# A nanobody against stage II sporulation protein AA

The target is stage II sporulation protein AA (anti-sigma F factor antagonist) from Lishizhenia.

Target sequence: MNIIHKIETASKGVLILFLQGRMLSNENFEELLGAIDKGMDEGNNNFIIDLQELTHLNSSGLNTLLKCFTKLRSAGGELVLTQVNSHIENIFEISKLKSIFNICASTREALNFLNAQEA

Starting nanobody, numbered sequentially along the chain: QVQLVESGGGLVQAGGSLRLSCAASGRFDGIRFMGWFRQAPGKERDIVAAILWPDDSTYYADSVKGRFTISRDNAKNTVYLQMNSLKPEDTAVYYCNADYRGPGSPRFEISWGQGTQVTVSS

In silico complex, binder last:
Amino acid sequence: MNIIHKIETASKGVLILFLQGRMLSNENFEELLGAIDKGMDEGNNNFIIDLQELTHLNSSGLNTLLKCFTKLRSAGGELVLTQVNSHIENIFEISKLKSIFNICASTREALNFLNAQEA
Amino acid sequence: QVQLVESGGGLVQAGGSLRLSCAASGRFDGIRFMGWFRQAPGKERDIVAAILWPDDSTYYADSVKGRFTISRDNAKNTVYLQMNSLKPEDTAVYYCNADYRGPGSPRFEISWGQGTQVTVSS
């Protein structure tokens, strides 16, 4: 089952990836990394990942999010996570990674954050 | 711009220990985190550990929890990775990174070190 169920352009140079279901397998991790790579190849360096419908995330999935974050930051872009439900938020809290990720409540807040970084 | 210099790699037998150091030099207004990543032959660069400013919260990959400890020197912008109970699967090039903001810069950016080889023989 694909974990990315929708991809949208939020604004010029910004893609939103909507995740769903269980991010637990190597195929899931490769799907996400591949989408980031493809979007970057198409000229997008800022990504929003919407986690509203993501139900499961293991430690390897968390590591994959960190890979996406560092890859985008190394390229001069940014990763923002939105719509983090309480289950996923607990995973971030337990792992101590909540403060590393840029987490916004909504797409609008994420876009505002990304615009402020361009200043 | 920040330069990162790793040291402390080498050859060690399984069960042994190594201590890696990463010194950040240059001008910057602040650091958000520093971390260690590793890359085994034919694999992508994976996180090992990170330490966050200012409270020194730490993160460890599951594969190294209980064996590796990340720490920093308060007087220096240097982080350490104490690696105990080393296993052959820990063999990799270890890279330090820093997420920092340059003088007068409005945004954070990541710098990487050149890497240090760690080889664990069985």

Every structure and every statement about binding here comes from computation, not from experiment.

## The hydrophobic contacts and the CDR3 rim

The first candidate makes the edits F33I, Y59A and I110T. In the starting binder, F33 of CDR1 rests on the target's F69 and I100, Y59 of CDR2 on its S95 and L97, and I110 of CDR3 on its T70 and R73. Predicted affinity is lower, and the starting design remains the running best. No reliable pose emerges. Each edit removes nonpolar surface, a plausible cause, but their effects cannot be separated.

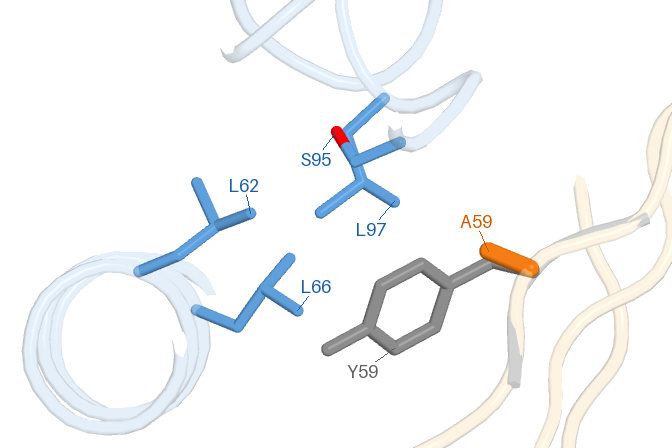
Y59A overlaid on the earlier pose near L62, L66, S95 and L97, with the old side chain gray, the new one orange and target residues blue. Only one of the repeated predictions is pictured each time, with dashes for its possible hydrogen bonds; only those that persist from model to model count as bonds in the text.

P106R replaces a CDR3 proline that only grazes the target's Q117. Predicted affinity is essentially unchanged, and the edit is not kept. The arginine finds no lasting partner, which suggests that this position lies outside the working interface.

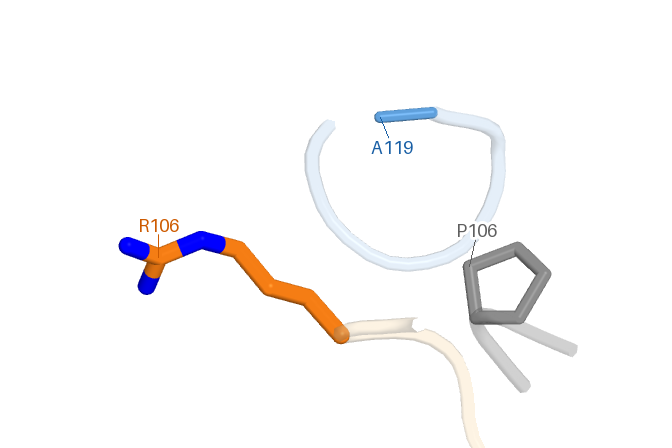
P106R beside the target's A119.

Next come L52I, E109H and I110V together. L52 in CDR2 lies against the target's I100, while in CDR3, E109 brushes the target's R73 and I110 covers T70 and R73. The combination is predicted to boost binding and becomes the running best. I52 now meets both S99 and I100, H109 just reaches Q117, and V110 stays on R73. The branched isoleucine may fit its patch more closely, though no edit can be credited individually.

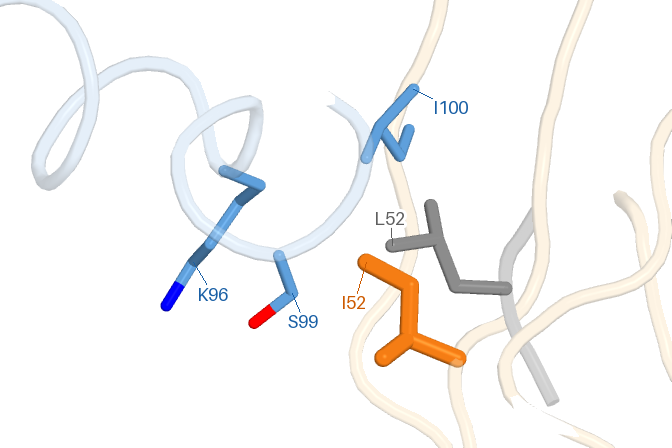
L52I with the target's K96, S99 and I100.

## Around the target's R73 and I100

F33L, D99G and F108L alter the binder's phenylalanine on F69 and I100, the CDR3 aspartate that forms a salt bridge with the target's R73, and a CDR3 ring in faint contact with the target's F113 and Q117. Predicted affinity is far lower, so all three are dropped. The model cannot place this candidate with confidence. Losing the charge pair and shrinking the group at 33 are both likely costs.

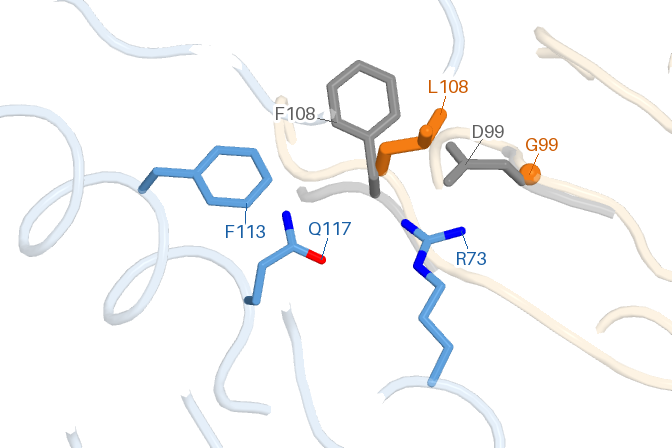
F108L and D99G overlaid on the earlier pose near the target's R73, F113 and Q117.

Another candidate combines R32H, T58K and R107W. R32 of CDR1 hydrogen-bonds to the target's N102 but sits near the like-charged R73. T58 of CDR2 skims the target's K96, and R107 of CDR3 lies on A116 and bonds to the backbone of A116 and E118. These edits are predicted to diminish binding and are discarded. H32 bonds to the S99 backbone and touches I100, K58 remains marginal, and W107 lies on A116 and Q117. Elsewhere, the binder's I47 gains the target's N63 while Y59 loses L66. The new packing may not repay the lost hydrogen bonds, and a lysine near K96 may add repulsion.

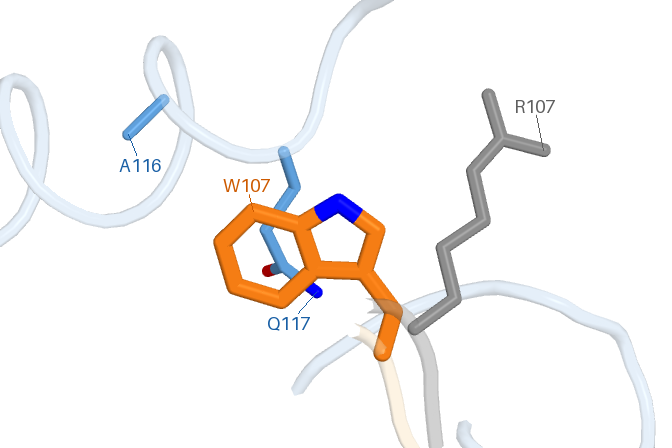
R107W by the target's A116 and Q117, with the old binder overlaid on the new pose.

## CDR2 and the patch around K96

Y59I changes only the binder tyrosine that, in the running best, spans the target's L66 and L97. Predicted affinity is lower, and the tyrosine stays. Isoleucine touches K96 instead of either leucine. Hydrophobicity alone seems insufficient here, probably because a short, branched side chain lacks the ring's reach and flat face.

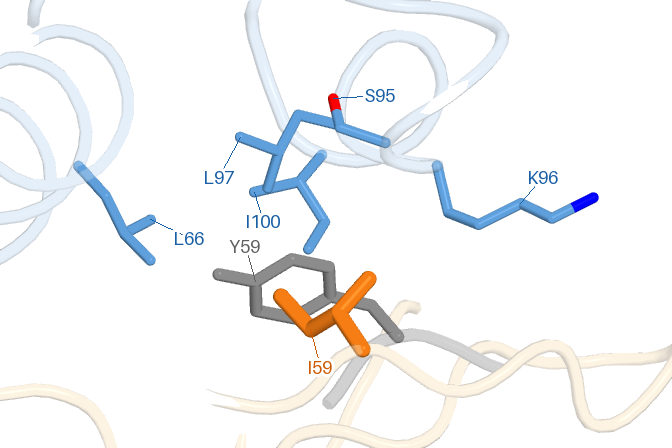
Y59I among the target's L66, S95, K96, L97 and I100.

S57T adds a methyl group to a CDR2 serine that has no stable contact with the target. Predicted affinity holds about level, leaving the running best as it is. The threonine does lean on the target's K96, but contact with a flexible loop lysine may be worth little by itself.

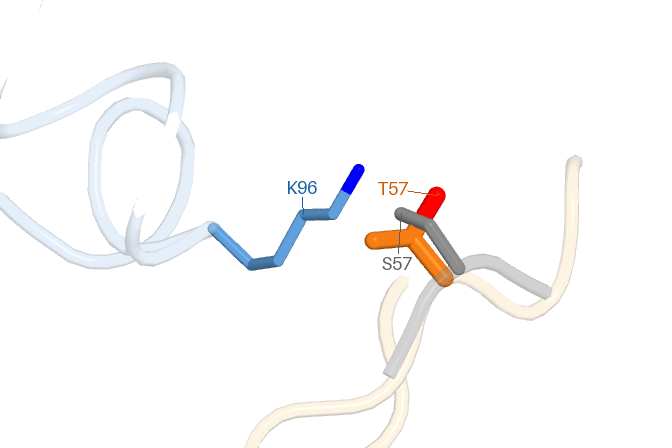
S57T next to the target's K96.

The next candidate carries F33L, I52M and F108V. The binder's F33 and I52 share the target's I100, with F33 also on F69 and I52 on S99, while F108 is at the fringe near F113 and Q117. The set is predicted to diminish binding sharply and is rejected. Its pose is uncertain. Changing two of I100's partners at once may disrupt the hydrophobic center, even though the replacements are also nonpolar.

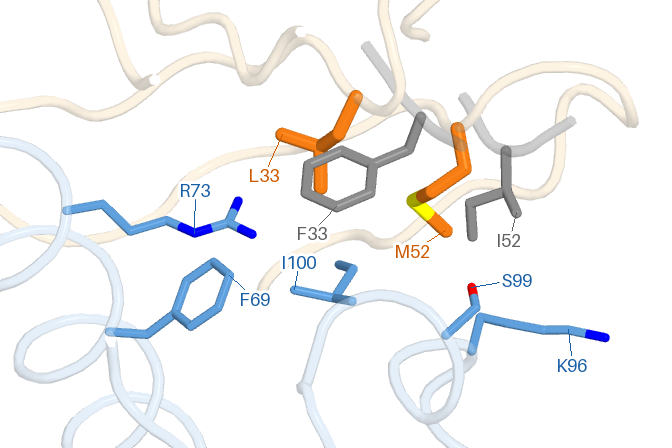
I52M and F33L with the target's F69, R73, K96, S99 and I100.

## The charges facing R73

R32Y removes the binder arginine that bonds to the target's N102 and lies close to its R73. Predicted affinity is much lower, and the edit is set aside. No dependable pose is found. Removing a like charge should help in principle, so the inference is that a bulky, rigid ring fits poorly here or cannot replace the arginine's hydrogen bond.

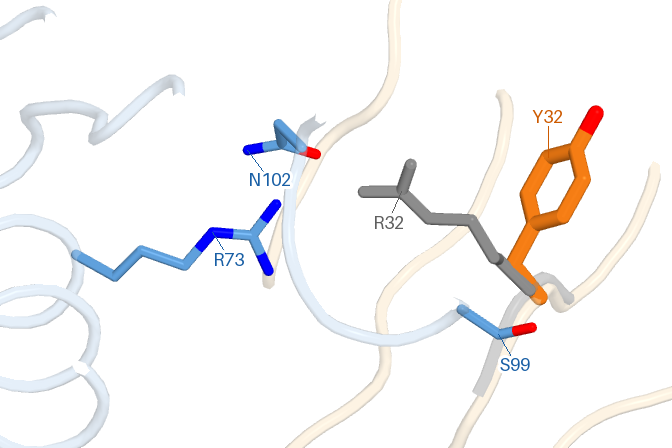
R32Y overlaid on the earlier pose near the target's R73, S99 and N102.

D99E lengthens the binder's salt-bridge partner for R73 by one methylene and keeps its charge. This is predicted to diminish binding greatly, so aspartate stays. The complex is no longer modelled with confidence. The bridge apparently depends on exact geometry, and the longer side chain may carry its carboxylate out of position.

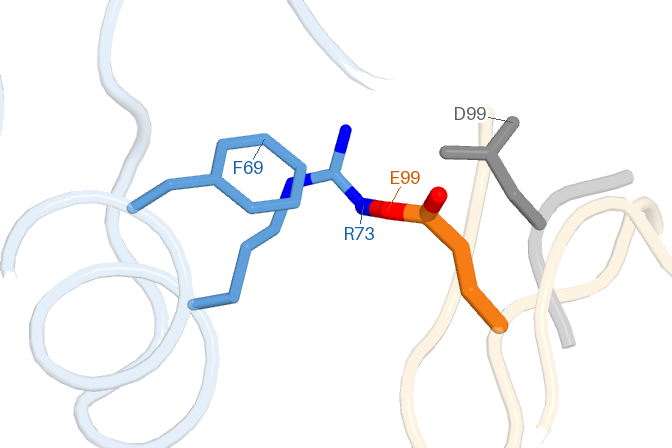
D99E with the target's F69 and R73.

D99Y puts an aromatic ring in place of the same bridging aspartate. Far lower predicted affinity rules this candidate out, and its placement is again unreliable. Tyrosine can stack against arginine, but it offers no negative charge and needs much more room. Together with D99E, this points to a site that requires a short acid.

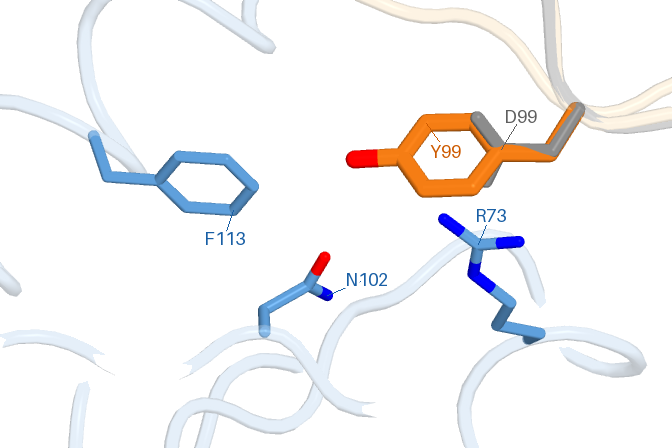
D99Y overlaid on the earlier pose near the target's R73, N102 and F113.

## The I100 patch and the target's C-terminal end

I52A, Y59H and R107Q affect three binder contacts: I52 with the target's S99 and I100, Y59 with L66 and L97, and R107 with the backbone of A116 and E118. Predicted affinity is lower, and none is carried forward. A52 loses I100 and hardly reaches S99, H59 retains both leucines, and Q107 bonds to the Q117 backbone. The gap left over I100 is the most visible loss, though the other edits may contribute.

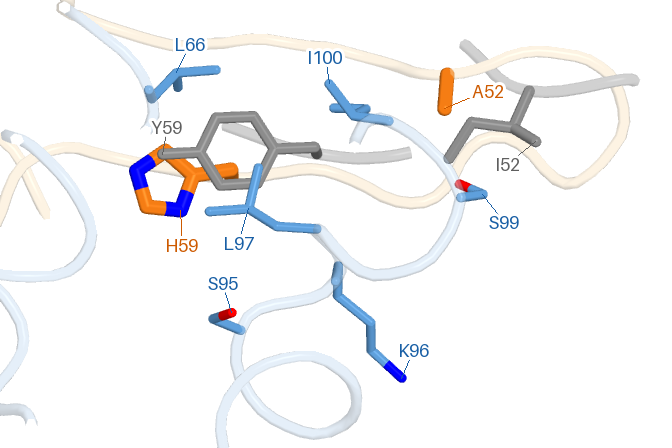
Y59H and I52A with the target's L66, S95, K96, L97, S99 and I100.

A50G strips the methyl group from a CDR2 alanine that makes only slight contact with the target's I100. Predicted affinity is far lower, so alanine is retained. The model gives no trustworthy pose, and so small a contact does not explain the result. Glycine may loosen the strand or leave a cavity within the binder.

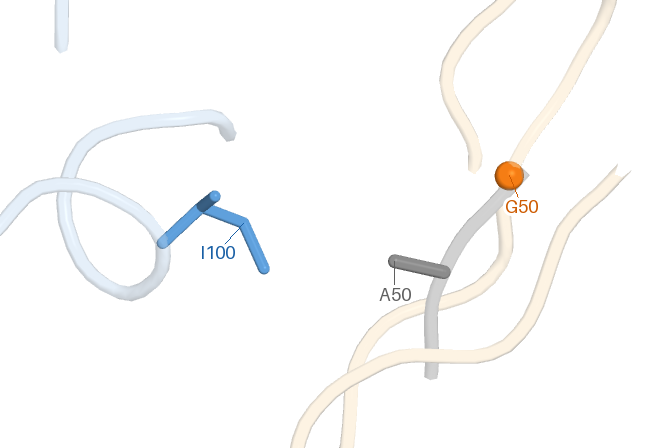
A50G near the target's I100.

F33Y, D99G and R107T follow. They add a hydroxyl to the binder's ring on F69 and I100, remove its salt bridge to R73, and shorten the arginine that bonds to the target's C-terminal backbone. Together they are predicted to diminish binding severely, and the running best stands. There is no firm pose to inspect. Given the single edits at 99, losing the aspartate could be enough, so little can be concluded about the other two.

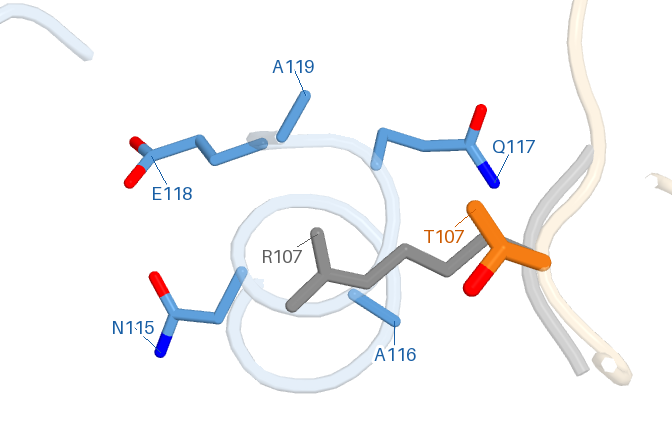
R107T overlaid on the earlier pose beside the target's N115 through A119.

## CDR3 and CDR1 along the R73 helix

S57T returns, now with N97T and F108Y. Neither the binder's S57 nor N97, at the base of CDR3, holds a lasting target contact, and F108 only brushes F113 and Q117. Predicted affinity is higher, making this the running best. T57 rests on the target's K96, T97 still has no steady partner, and Y108 lies against R73. The binder's I47 and Y59 also engage the target's N63, Y59 by a hydrogen bond while giving up L66, and R32 trades its bond to N102 for one to the S99 backbone.

Since S57T alone makes little difference, the gain probably involves the other edits. A tyrosine ring against arginine is a favorable pairing, but an indirect effect of T97 on the loop cannot be excluded.

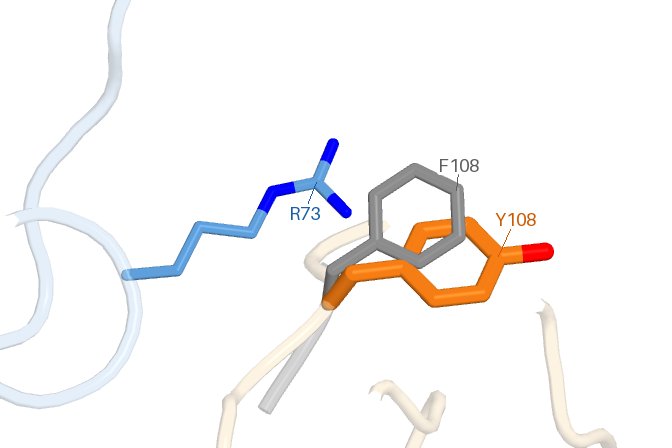
F108Y beside the target's R73, with the old binder overlaid on the new pose.

F33G, Y108K and V110Y replace the binder's rings on F69 and I100 and on R73, along with a valine that now contacts the target's T70, R73 and S74 and shares a backbone hydrogen bond with R73. The candidate has much lower predicted affinity and is not kept. It yields no convincing pose. Each edit has a plausible cost: glycine empties a hydrophobic site, lysine brings positive charge toward R73, and tyrosine may crowd the helix.

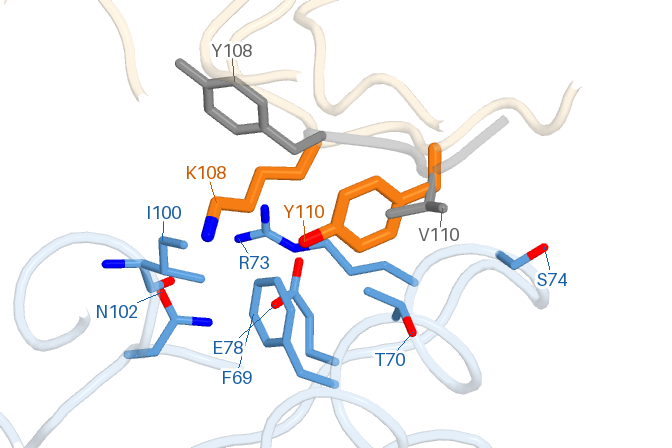
Y108K and V110Y overlaid on the earlier pose near the target's F69, T70, R73 and S74.

R32N shortens and neutralizes the binder arginine, which still lies near the target's R73 while bonding to the S99 backbone. The edit is predicted to boost binding and joins the running best. N32 touches R73, S99 and I100 only lightly, so the benefit probably comes from relieving repulsion. Tyrosine, tried on an earlier running best, also removes the charge yet fares badly, which suggests that the replacement must be compact as well.

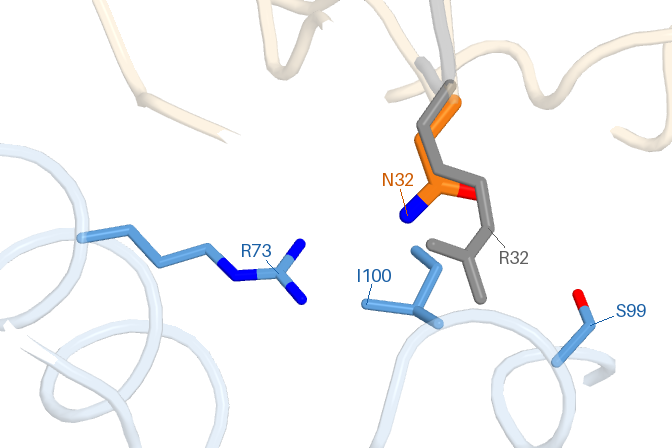
R32N with the target's R73, S99 and I100.

## What the target asks of a binder

The best design overall carries R32N, L52I, S57T, N97T, F108Y, E109H and I110V. Its predicted affinity is far higher than that of the starting nanobody, and its interface is modelled with confidence.

Final sequence: QVQLVESGGGLVQAGGSLRLSCAASGRFDGINFMGWFRQAPGKERDIVAAIIWPDDTTYYADSVKGRFTISRDNAKNTVYLQMNSLKPEDTAVYYCTADYRGPGSPRYHVSWGQGTQVTVSS

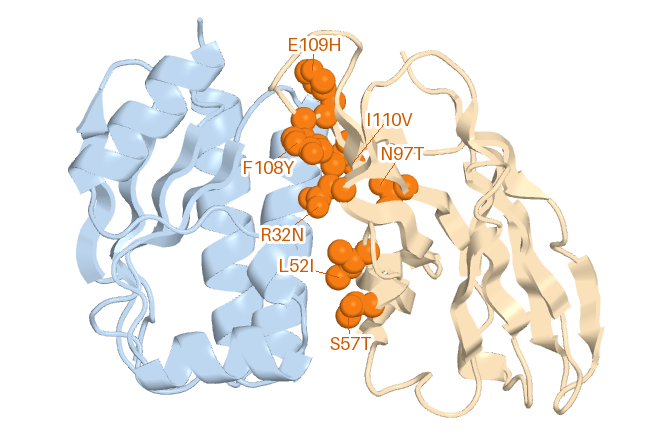
The whole final complex, with the target pale blue, the binder pale orange and side chains that differ from the start as orange spheres.

The predictions favor a binder that surrounds the target's R73: aspartate at 99 for the salt bridge, tyrosine at 108 against the side chain, a compact valine at 110 along the helix, and a small, neutral, polar residue at 32. They also favor nonpolar cover for the target's F69 and I100 from F33 and I52, with alanine kept at 50, and tyrosine at 59 to lie on S95 and L97 and bond to N63. Support is firmest at 32, 50, 59 and 99, where edits are tested singly.

The binder's framework completes the modelled interface, although no candidate tests it. F37 and W112 rest on the target's T70, W112 also bonds to S74, I47 meets N63 and L66, D46 pairs with K67, and D62 bonds to S59. At the edge, R107 bonds to the target's backbone at G76 and Q117.

The predictions argue against positive charge near R73, a bulky ring at 32, a longer acid or an uncharged residue at 99, glycine at 50, and smaller side chains over the hydrophobic patches.